The target is the sulfur carrier protein ThiS from Formicincola oecophyllae: MPQRAETAPEAGGGHFILNGERYALPLGKAPLSLAQVLEALSVEPYQVATAHNGQFIPQGARKARMVRAGDRVEVIAPMQGG

Our starting binder is a nanobody, numbered sequentially along its chain: QVQLQQSGGGLVQAGGSLRLSCAASGRTSSIRFMGWFRQAPGKEREFVGGIAFIGSLTTYADSVRGRFTISRDDAKATVYLQMNSLKPEDTAVYYCATNPRGFSLSAGSSYDIWGQGTQVTVSS

A model of the two together, with the target as the first chain:
Amino acid sequence: MPQRAETAPEAGGGHFILNGERYALPLGKAPLSLAQVLEALSVEPYQVATAHNGQFIPQGARKARMVRAGDRVEVIAPMQGG
Amino acid sequence: QVQLQQSGGGLVQAGGSLRLSCAASGRTSSIRFMGWFRQAPGKEREFVGGIAFIGSLTTYADSVRGRFTISRDDAKATVYLQMNSLKPEDTAVYYCATNPRGFSLSAGSSYDIWGQGTQVTVSS
């Protein structure tokens, strides 16, 4: 069961997994940074912890961390800032 | 602020195709993500799929993946839901929604702004 089962128009860029959900990357566009992925999905960057391919990525490093086909991203929203 | 006007819909035979449109008006430059939801009679509303305006990232519910395609027209702030290989279980009122808050883009309660809904009926 490939994570990219139906490859026609959306398949040119492949996909990544965010919190277990598949997101298709558009063909021909520059990859998005982790910061841009959070913005695209309306995630408040201050309120989350992020991991990219199993590695914790602090907020200040997200702009340099590119998300590519086959990557796994985990976004964890802490319950309370406290 | 932002209003969503839906069009398309109707009655179609199983195996057929239909395209729904969701046209945004007002402060459309503030739109970041558009989701599609559907609700069949007696069932809870469920996520169908969505598209991020930045990067054009798309995601789909498993039940429609490979049959439905979401695209957008940048010039008009319009999002389309192309539905192919339709089945009777796709019969529902379809809604577009935007301005999600919080983290769960597949949860309808996260969205502040909704289209009016359009009926899709798939006959066998």
């Amino acid at each position: 069961m490939p994570q990219r089962a139906e490859t026609a128009p959306e398949a040119g860029g492949g996909h990544f997994i965010l919190n277990g959900e598949r997101y298709a990357l558009p063909l021909g566009k520059a990859p998005l940074s982790l910061a841009q992925v959070l913005e695209a999905l309306s995630v408040e960057p201050y309120q989350v912890a992020t991991a990219h391919n199993g590695q914790f990525i602090p907020q200040g490093a997200r702009k340099a961390r590119m998300v590519r086909a086959g990557d796994r991203v985990e976004v964890i929203a802490p319950m309370q800032g406290g | 602020q932002v209003q969503l006007q839906q069009s398309g819909g109707g009655l179609v035979q199983a195996g057929g195709s239909l395209r729904l449109s969701c046209a945004a008006s007002g402060r459309t430059s503030s739109i970041r993500f558009m989701g599609w939801f559907r609700q069949a009679p007696g069932k809870e509303r469920e996520f169908v799929g969505g598209i991020a305006f930045i990067g054009s990232l798309t995601t789909y519910a498993d039940s429609v993946r490979g049959r439905f395609t979401i695209s957008r027209d940048d010039a008009k702030a319009t999002v389309y839901l192309q539905m192919n290989s339709l089945k009777p279980e796709d019969t529902a009122v379809y809604y577009c929604a935007t301005n999600p808050r919080g983290f769960s883009l597949s949860a309808g309660s996260s969205y502040d702004i909704w289209g009016q809904g359009t009926q899709v009926t798939v006959s066998s």

The site on ThiS has a helical side, carrying E39, A40 and L41, and a strand running from E21 to A24. Nonpolar residues such as F16, L32, V43 and V75 complete the surface. The nanobody reaches the helix with CDR1, CDR2 and CDR3, and CDR2 also hydrogen-bonds to the strand's backbone.

Every structure and binding outcome here is predicted, and none has been measured. Each trial mutates the nanobody and is compared with the parent sequence, the best design up to that point.

## Trial 1: A52E

We begin in CDR2, where A52 rests against the target's A40, and put in glutamate. The mutation is predicted to be very harmful, and no reliable bound structure emerges. Probably an acid is costly to bury against a nonpolar patch, especially with the target's E39 nearby.

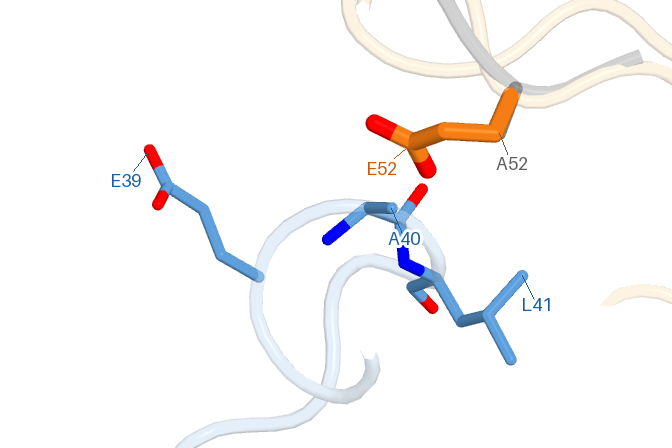
A52E laid onto the parent's pose near target E39, A40 and L41, with the old side chain gray, the new one orange and the target's residues blue. Here and below, any dashes link polar atoms that lie close in one sampled model; the description keeps to bonds found in a majority of the models.

## Trial 2: F33I

In CDR1, F33 lies against the target's L41, and here it becomes isoleucine. This is predicted to be very helpful, so it joins the parent sequence. I33 still touches L41, while over in CDR3, S104 gains a hydrogen bond to target E21. A smaller hydrophobic group may let the nanobody settle more closely.

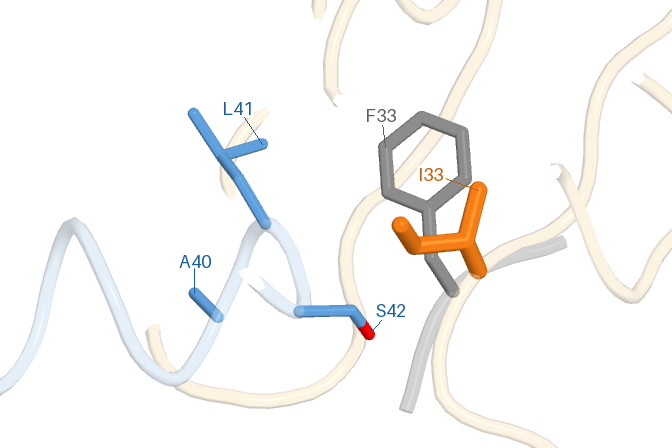
F33I beside target A40, L41 and S42.

## Trial 3: I31V, F103L, S104L

Now three mutations arrive together. I31 in CDR1 has no consistent target contact, F103 in CDR3 covers target V43 and V75, and S104 hydrogen-bonds to target E21. The combination is predicted to be helpful, and all three are carried forward.

V31 remains out of contact, L103 meets the same two valines, and L104 trades the hydrogen bond for packing against target N19 and E21. Even polar residues offer carbon atoms for a leucine to lean on, but this trial cannot divide up the credit.

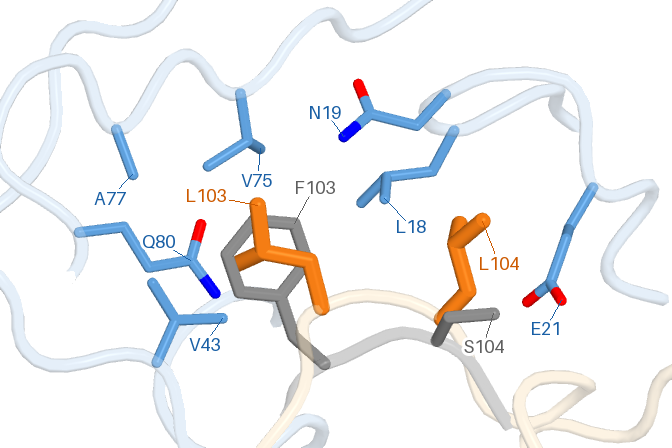
F103L and S104L among target N19, E21, V43 and V75.

## Trial 4: L103F

What happens if L103, on target V43 and V75, alone returns to phenylalanine? The reversal is predicted to be harmful. The ring reaches both valines, but the neighboring L104 loses touch with target E21. Leucine thus earns its place in this background, perhaps by letting the rest of the loop sit better.

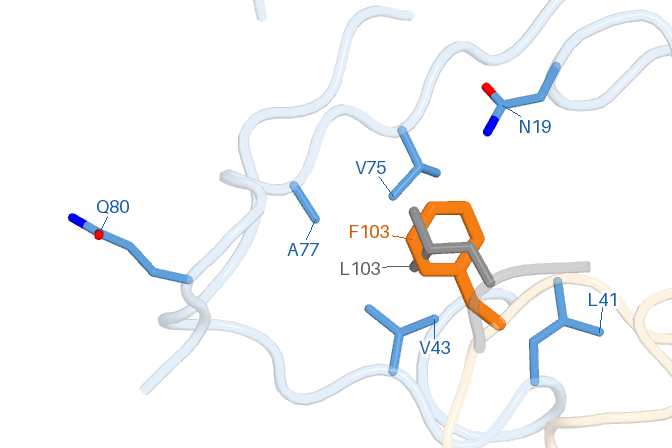
L103F with target L41, V43, V75 and A77.

## Trial 5: A52L

Back in CDR2, A52 touches only the target's A40, and we try leucine. The change is predicted to be helpful and enters the parent sequence. L52 spans target Y23, A40 and L41, and the nanobody's L105 now meets Y23 too. The longer side chain seems to fill a nonpolar gap between helix and strand, a space that would also explain the trouble with glutamate.

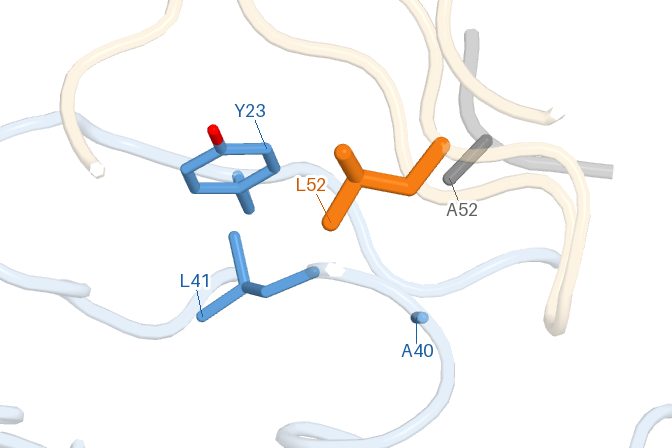
A52L with target Y23, A40 and L41.

## Trial 6: R32M, G55W, L105N

In the current parent, R32 of CDR1 forms a salt bridge with target E39 and hydrogen-bonds to its backbone. G55 of CDR2 grazes target P26 and L32. L105 of CDR3 lies on target Y23, with its backbone bonded to target E21.

Replacing all three is predicted to be highly harmful, leaving no trustworthy model of the complex. Lost charge, added bulk and a lost hydrophobic contact are all possible causes.

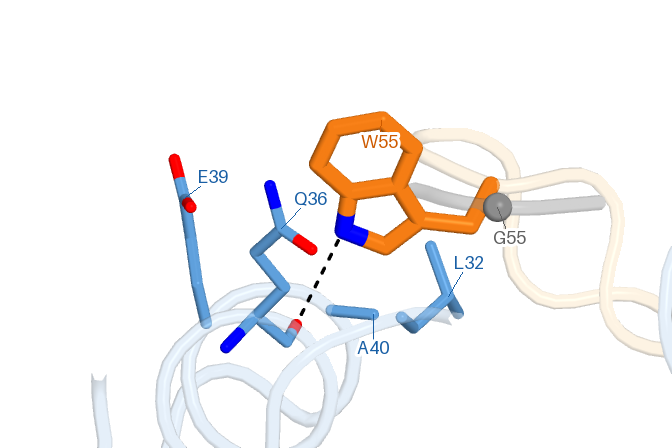
G55W near target L32, Q36, E39 and A40.

## Trial 7: L104D

Next, aspartate replaces L104, which leans on target N19 and E21. This one is predicted to be harmful. D104 finds no lasting contact, the backbone bonds from L105 and S106 to target E21 disappear, and L105 leaves target Y23. Repulsion between the two acids likely pushes this stretch of CDR3 away.

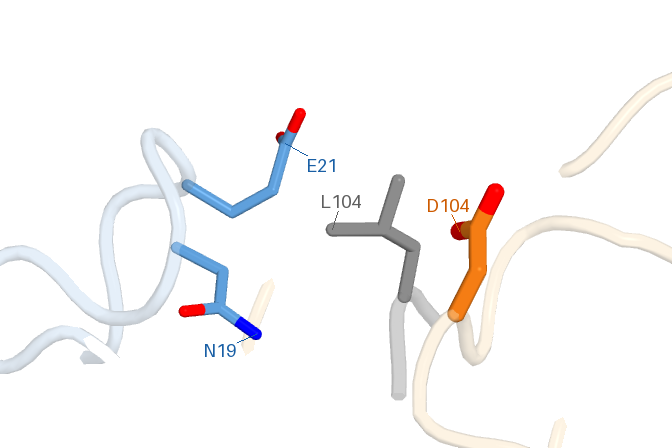
L104D beside target N19 and E21.

## Trial 8: L57I

L57 in CDR2 sits against target F16 and L32, and becomes its isomer, isoleucine. The swap is predicted to be harmful. Yet I57 keeps both partners and adds target Y23, so the contacts don't explain the result. Branching closer to the backbone may simply fit less comfortably.

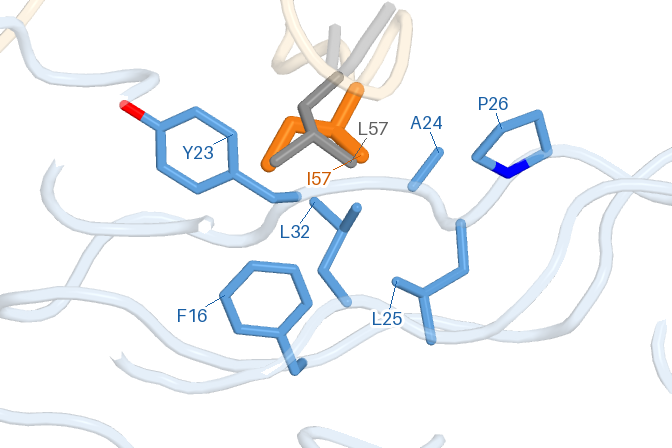
L57I among target F16, Y23, P26 and L32.

## Trial 9: R32K

Here lysine stands in for R32, which holds target E39 by a salt bridge and a hydrogen bond to its backbone. The mutation is predicted to be harmless, with no real gain either, and the parent keeps arginine. K32 loses both bonds and only brushes target A40 and S42. Apparently those bonds are dispensable, at least while the positive charge remains.

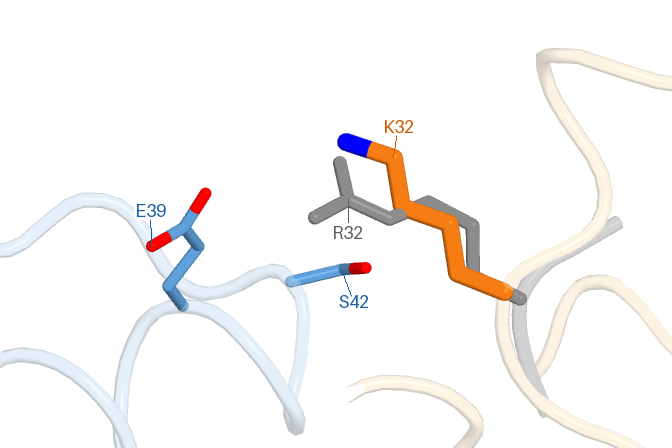
R32K near target E39 and S42.

## Trial 10: I54F, R101K, L105W

I54 in CDR2 contacts target E39 and A40. In CDR3, R101 has no regular partner, while L105 touches target Y23 and bonds through its backbone to target E21. Together, the mutations are predicted to be severely harmful, and the binding arrangement becomes uncertain. Two new aromatic groups may crowd the interface, though no single mutation can be blamed.

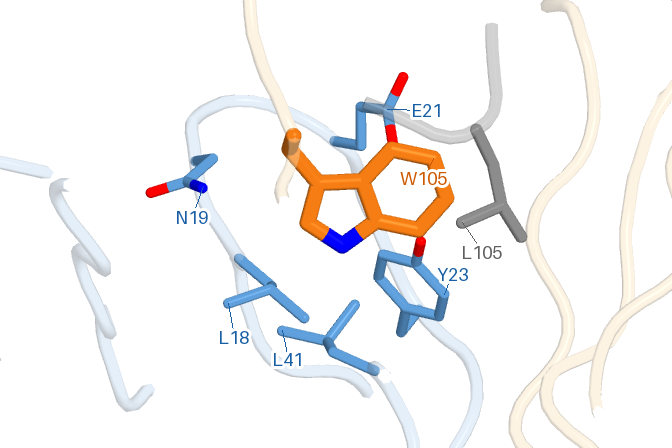
L105W laid onto the parent's pose, with target N19, E21, Y23 and L41.

## Trial 11: R32L, G55F, S106R

This set alters R32, the partner of target E39, and G55, which skims target P26 and L32. It also alters S106 in CDR3, which hydrogen-bonds to target E21 through both backbone and side chain.

The trio is predicted to be very harmful, with no dependable complex to inspect. An arginine near E21 might sound attractive, but it removes serine's short-range bond, and its effect is tangled with a lost charge at 32 and a ring at 55.

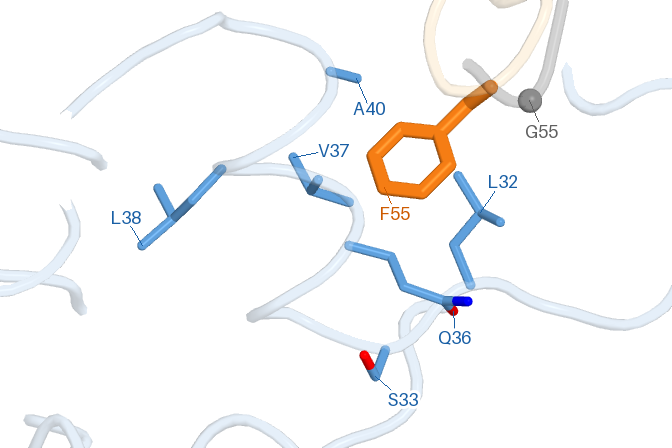
G55F laid onto the parent's pose, near target L32, Q36, V37 and A40.

## Trial 12: T59D

T59 in CDR2 hydrogen-bonds to the backbone of target R22 and rests on target Y23. Aspartate here is predicted to be strongly harmful, and the nanobody no longer has a well-defined placement. Threonine offers a hydroxyl that can donate a hydrogen bond and a methyl that can pack. Aspartate offers neither, and target E21 may repel it.

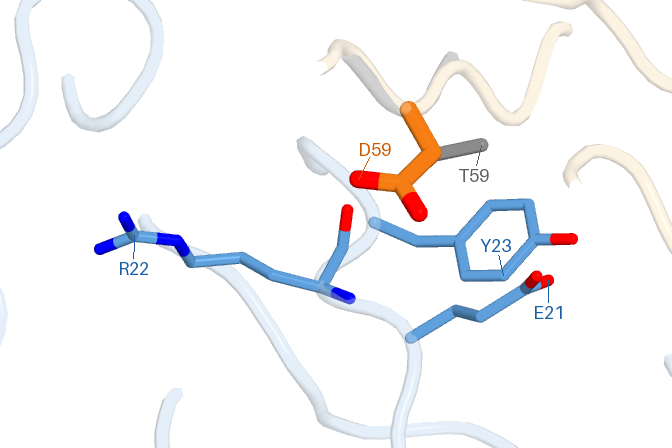
T59D laid onto the parent's pose beside target E21, R22 and Y23.

## Trial 13: R32N, G55V, L104R

Again we change R32, bonded to target E39, and G55, at the fringe of target P26 and L32. With them goes L104, from its place on target N19 and E21. The result is predicted to be very harmful.

N32 merely grazes target S42, and R104 touches target E21 without a salt bridge. V55 presses against target L32, Q36 and A40, while L57 picks up target P26. Those new contacts may reflect a displaced CDR2 more than a good fit, but the three effects cannot be separated.

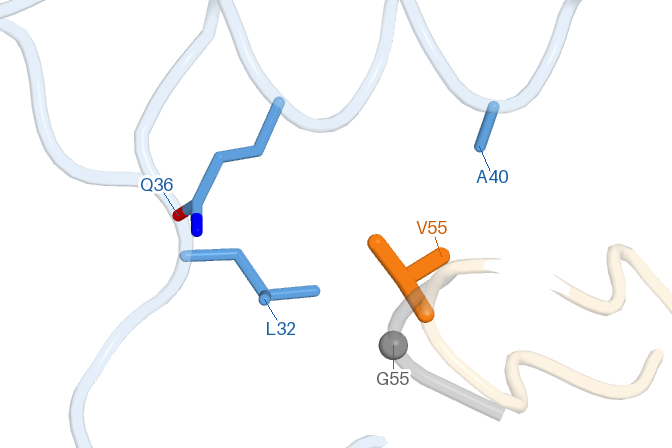
G55V with target L32, Q36 and A40.

## Trial 14: I33W

Tryptophan now takes the place of I33, on target L41. It is predicted to be highly harmful. W33 still reaches L41, but the adjacent R32 loses its salt bridge to target E39. Since lysine gave up that bridge at no predicted cost, bulk is the likelier problem. Both aromatics tried at 33 fare much worse than isoleucine.

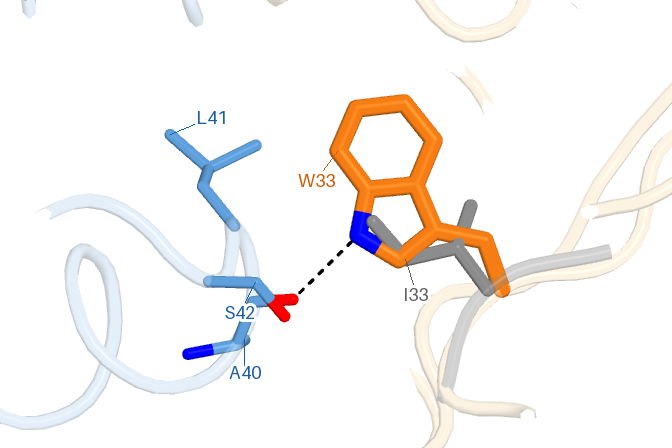
I33W beside target A40, L41 and S42.

## Trial 15: L52V, L103F, D112F

L52 spans target Y23, A40 and L41, and L103 in this parent touches target V75. D112, later in CDR3, makes no stable target contact. These mutations are jointly predicted to be very harmful.

V52 retains only target A40, F103 spreads over target V43, V75 and A77, and F112 stays out of contact. Target E39 loses both its salt bridge with R32 and its contact with I54. Reopening the gap at 52 plausibly contributes, as may the phenylalanine at 103 that was unfavorable earlier.

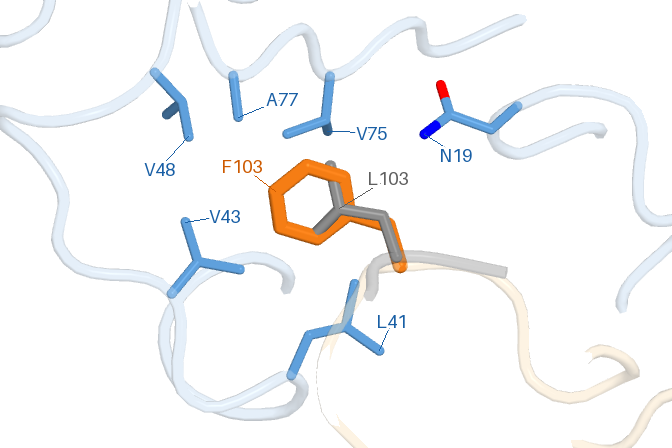
L103F among target L41, V43, V75 and A77.

## Trial 16: T59F

We return to T59, with its bond to the backbone of target R22 and its contact with target Y23, and try phenylalanine. This is predicted to be harmful, though less so than aspartate. F59 keeps Y23 but cannot make the hydrogen bond. Meanwhile L104 leaves target N19 and E21, and L105 loses its backbone bond to E21. The small threonine seems to help both loops lie along the strand.

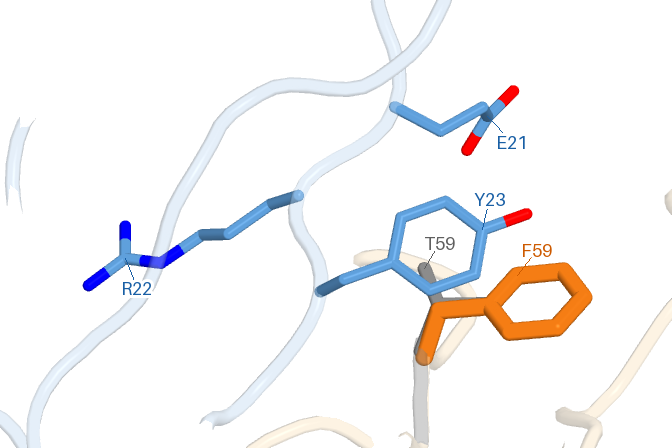
T59F against target E21, R22 and Y23.

## Trial 17: G55I

This time G55, in glancing contact with target P26 and L32, changes by itself, to isoleucine. That alone is predicted to be severely harmful, and no convincing bound structure remains. There may be too little room for a side chain, or CDR2 may need a backbone turn that glycine adopts most easily. Either would fit the earlier combinations that replaced G55.

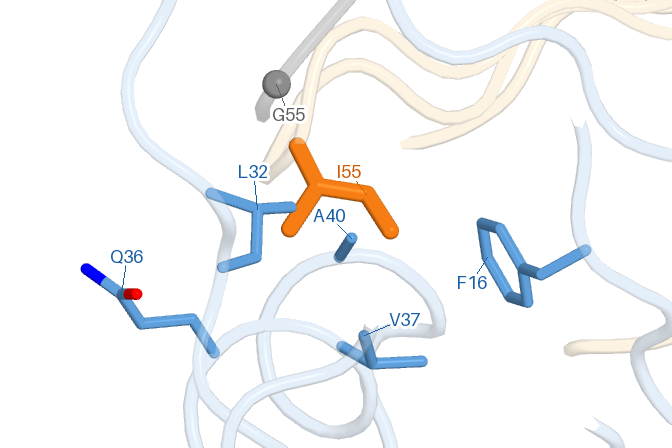
G55I laid onto the parent's pose, near target F16, L32, Q36 and A40.

## Trial 18: L52F, G55D, L105M

L52 contacts target Y23, A40 and L41, while G55 lightly touches target P26 and L32. L105 shares target Y23 and bonds by its backbone to target E21. Changing all three is predicted to be very harmful, and the complex cannot be modelled with confidence. Losing glycine might be enough, so we learn little about F52 or M105 individually.

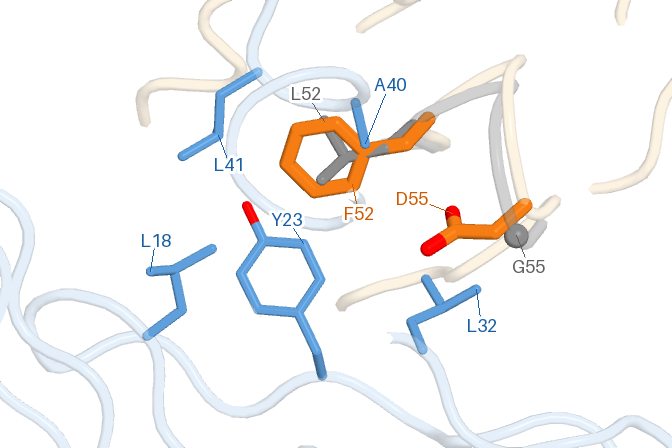
L52F and G55D laid onto the parent's pose, with target Y23, L32, A40 and L41.

## What ThiS wants from a binder

The best design carries I31V, F33I, A52L, F103L and S104L: QVQLQQSGGGLVQAGGSLRLSCAASGRTSSVRIMGWFRQAPGKEREFVGGILFIGSLTTYADSVRGRFTISRDDAKATVYLQMNSLKPEDTAVYYCATNPRGLLLSAGSSYDIWGQGTQVTVSS

Its interface is modelled with confidence, and it is predicted to bind far better than the starting nanobody.

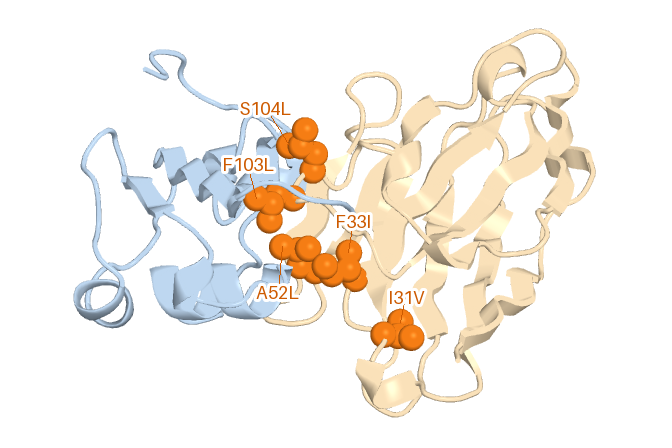
The final complex, with the target pale blue, the nanobody pale orange and the side chains that differ from the start as orange spheres.

The predictions favor medium-sized aliphatic side chains on this target's nonpolar surface. Single mutations support isoleucine at 33 against target L41, and leucine at 52 between target Y23, A40 and L41. They also support leucine at 57 on target F16 and L32, and at 103 on target V75. I54 adds contact with target E39 and A40, though it is never tested alone.

Along the target's strand, the predictions favor preserving the hydrogen bonds. T58 pairs backbone to backbone with target A24, and T59 supplies a hydroxyl for the backbone of target R22. L105 and S106 hold target E21, with L104 packed alongside. Near target E39, arginine and lysine at 32 are predicted to serve about equally well.

Finally, the predictions favor keeping glycine at 55, avoiding acids at 52, 59 and 104, and keeping aromatic rings away from 33, 59 and 103. On this surface, a side chain that fits and leaves its neighbors in place appears to matter more than one that simply touches more of the target.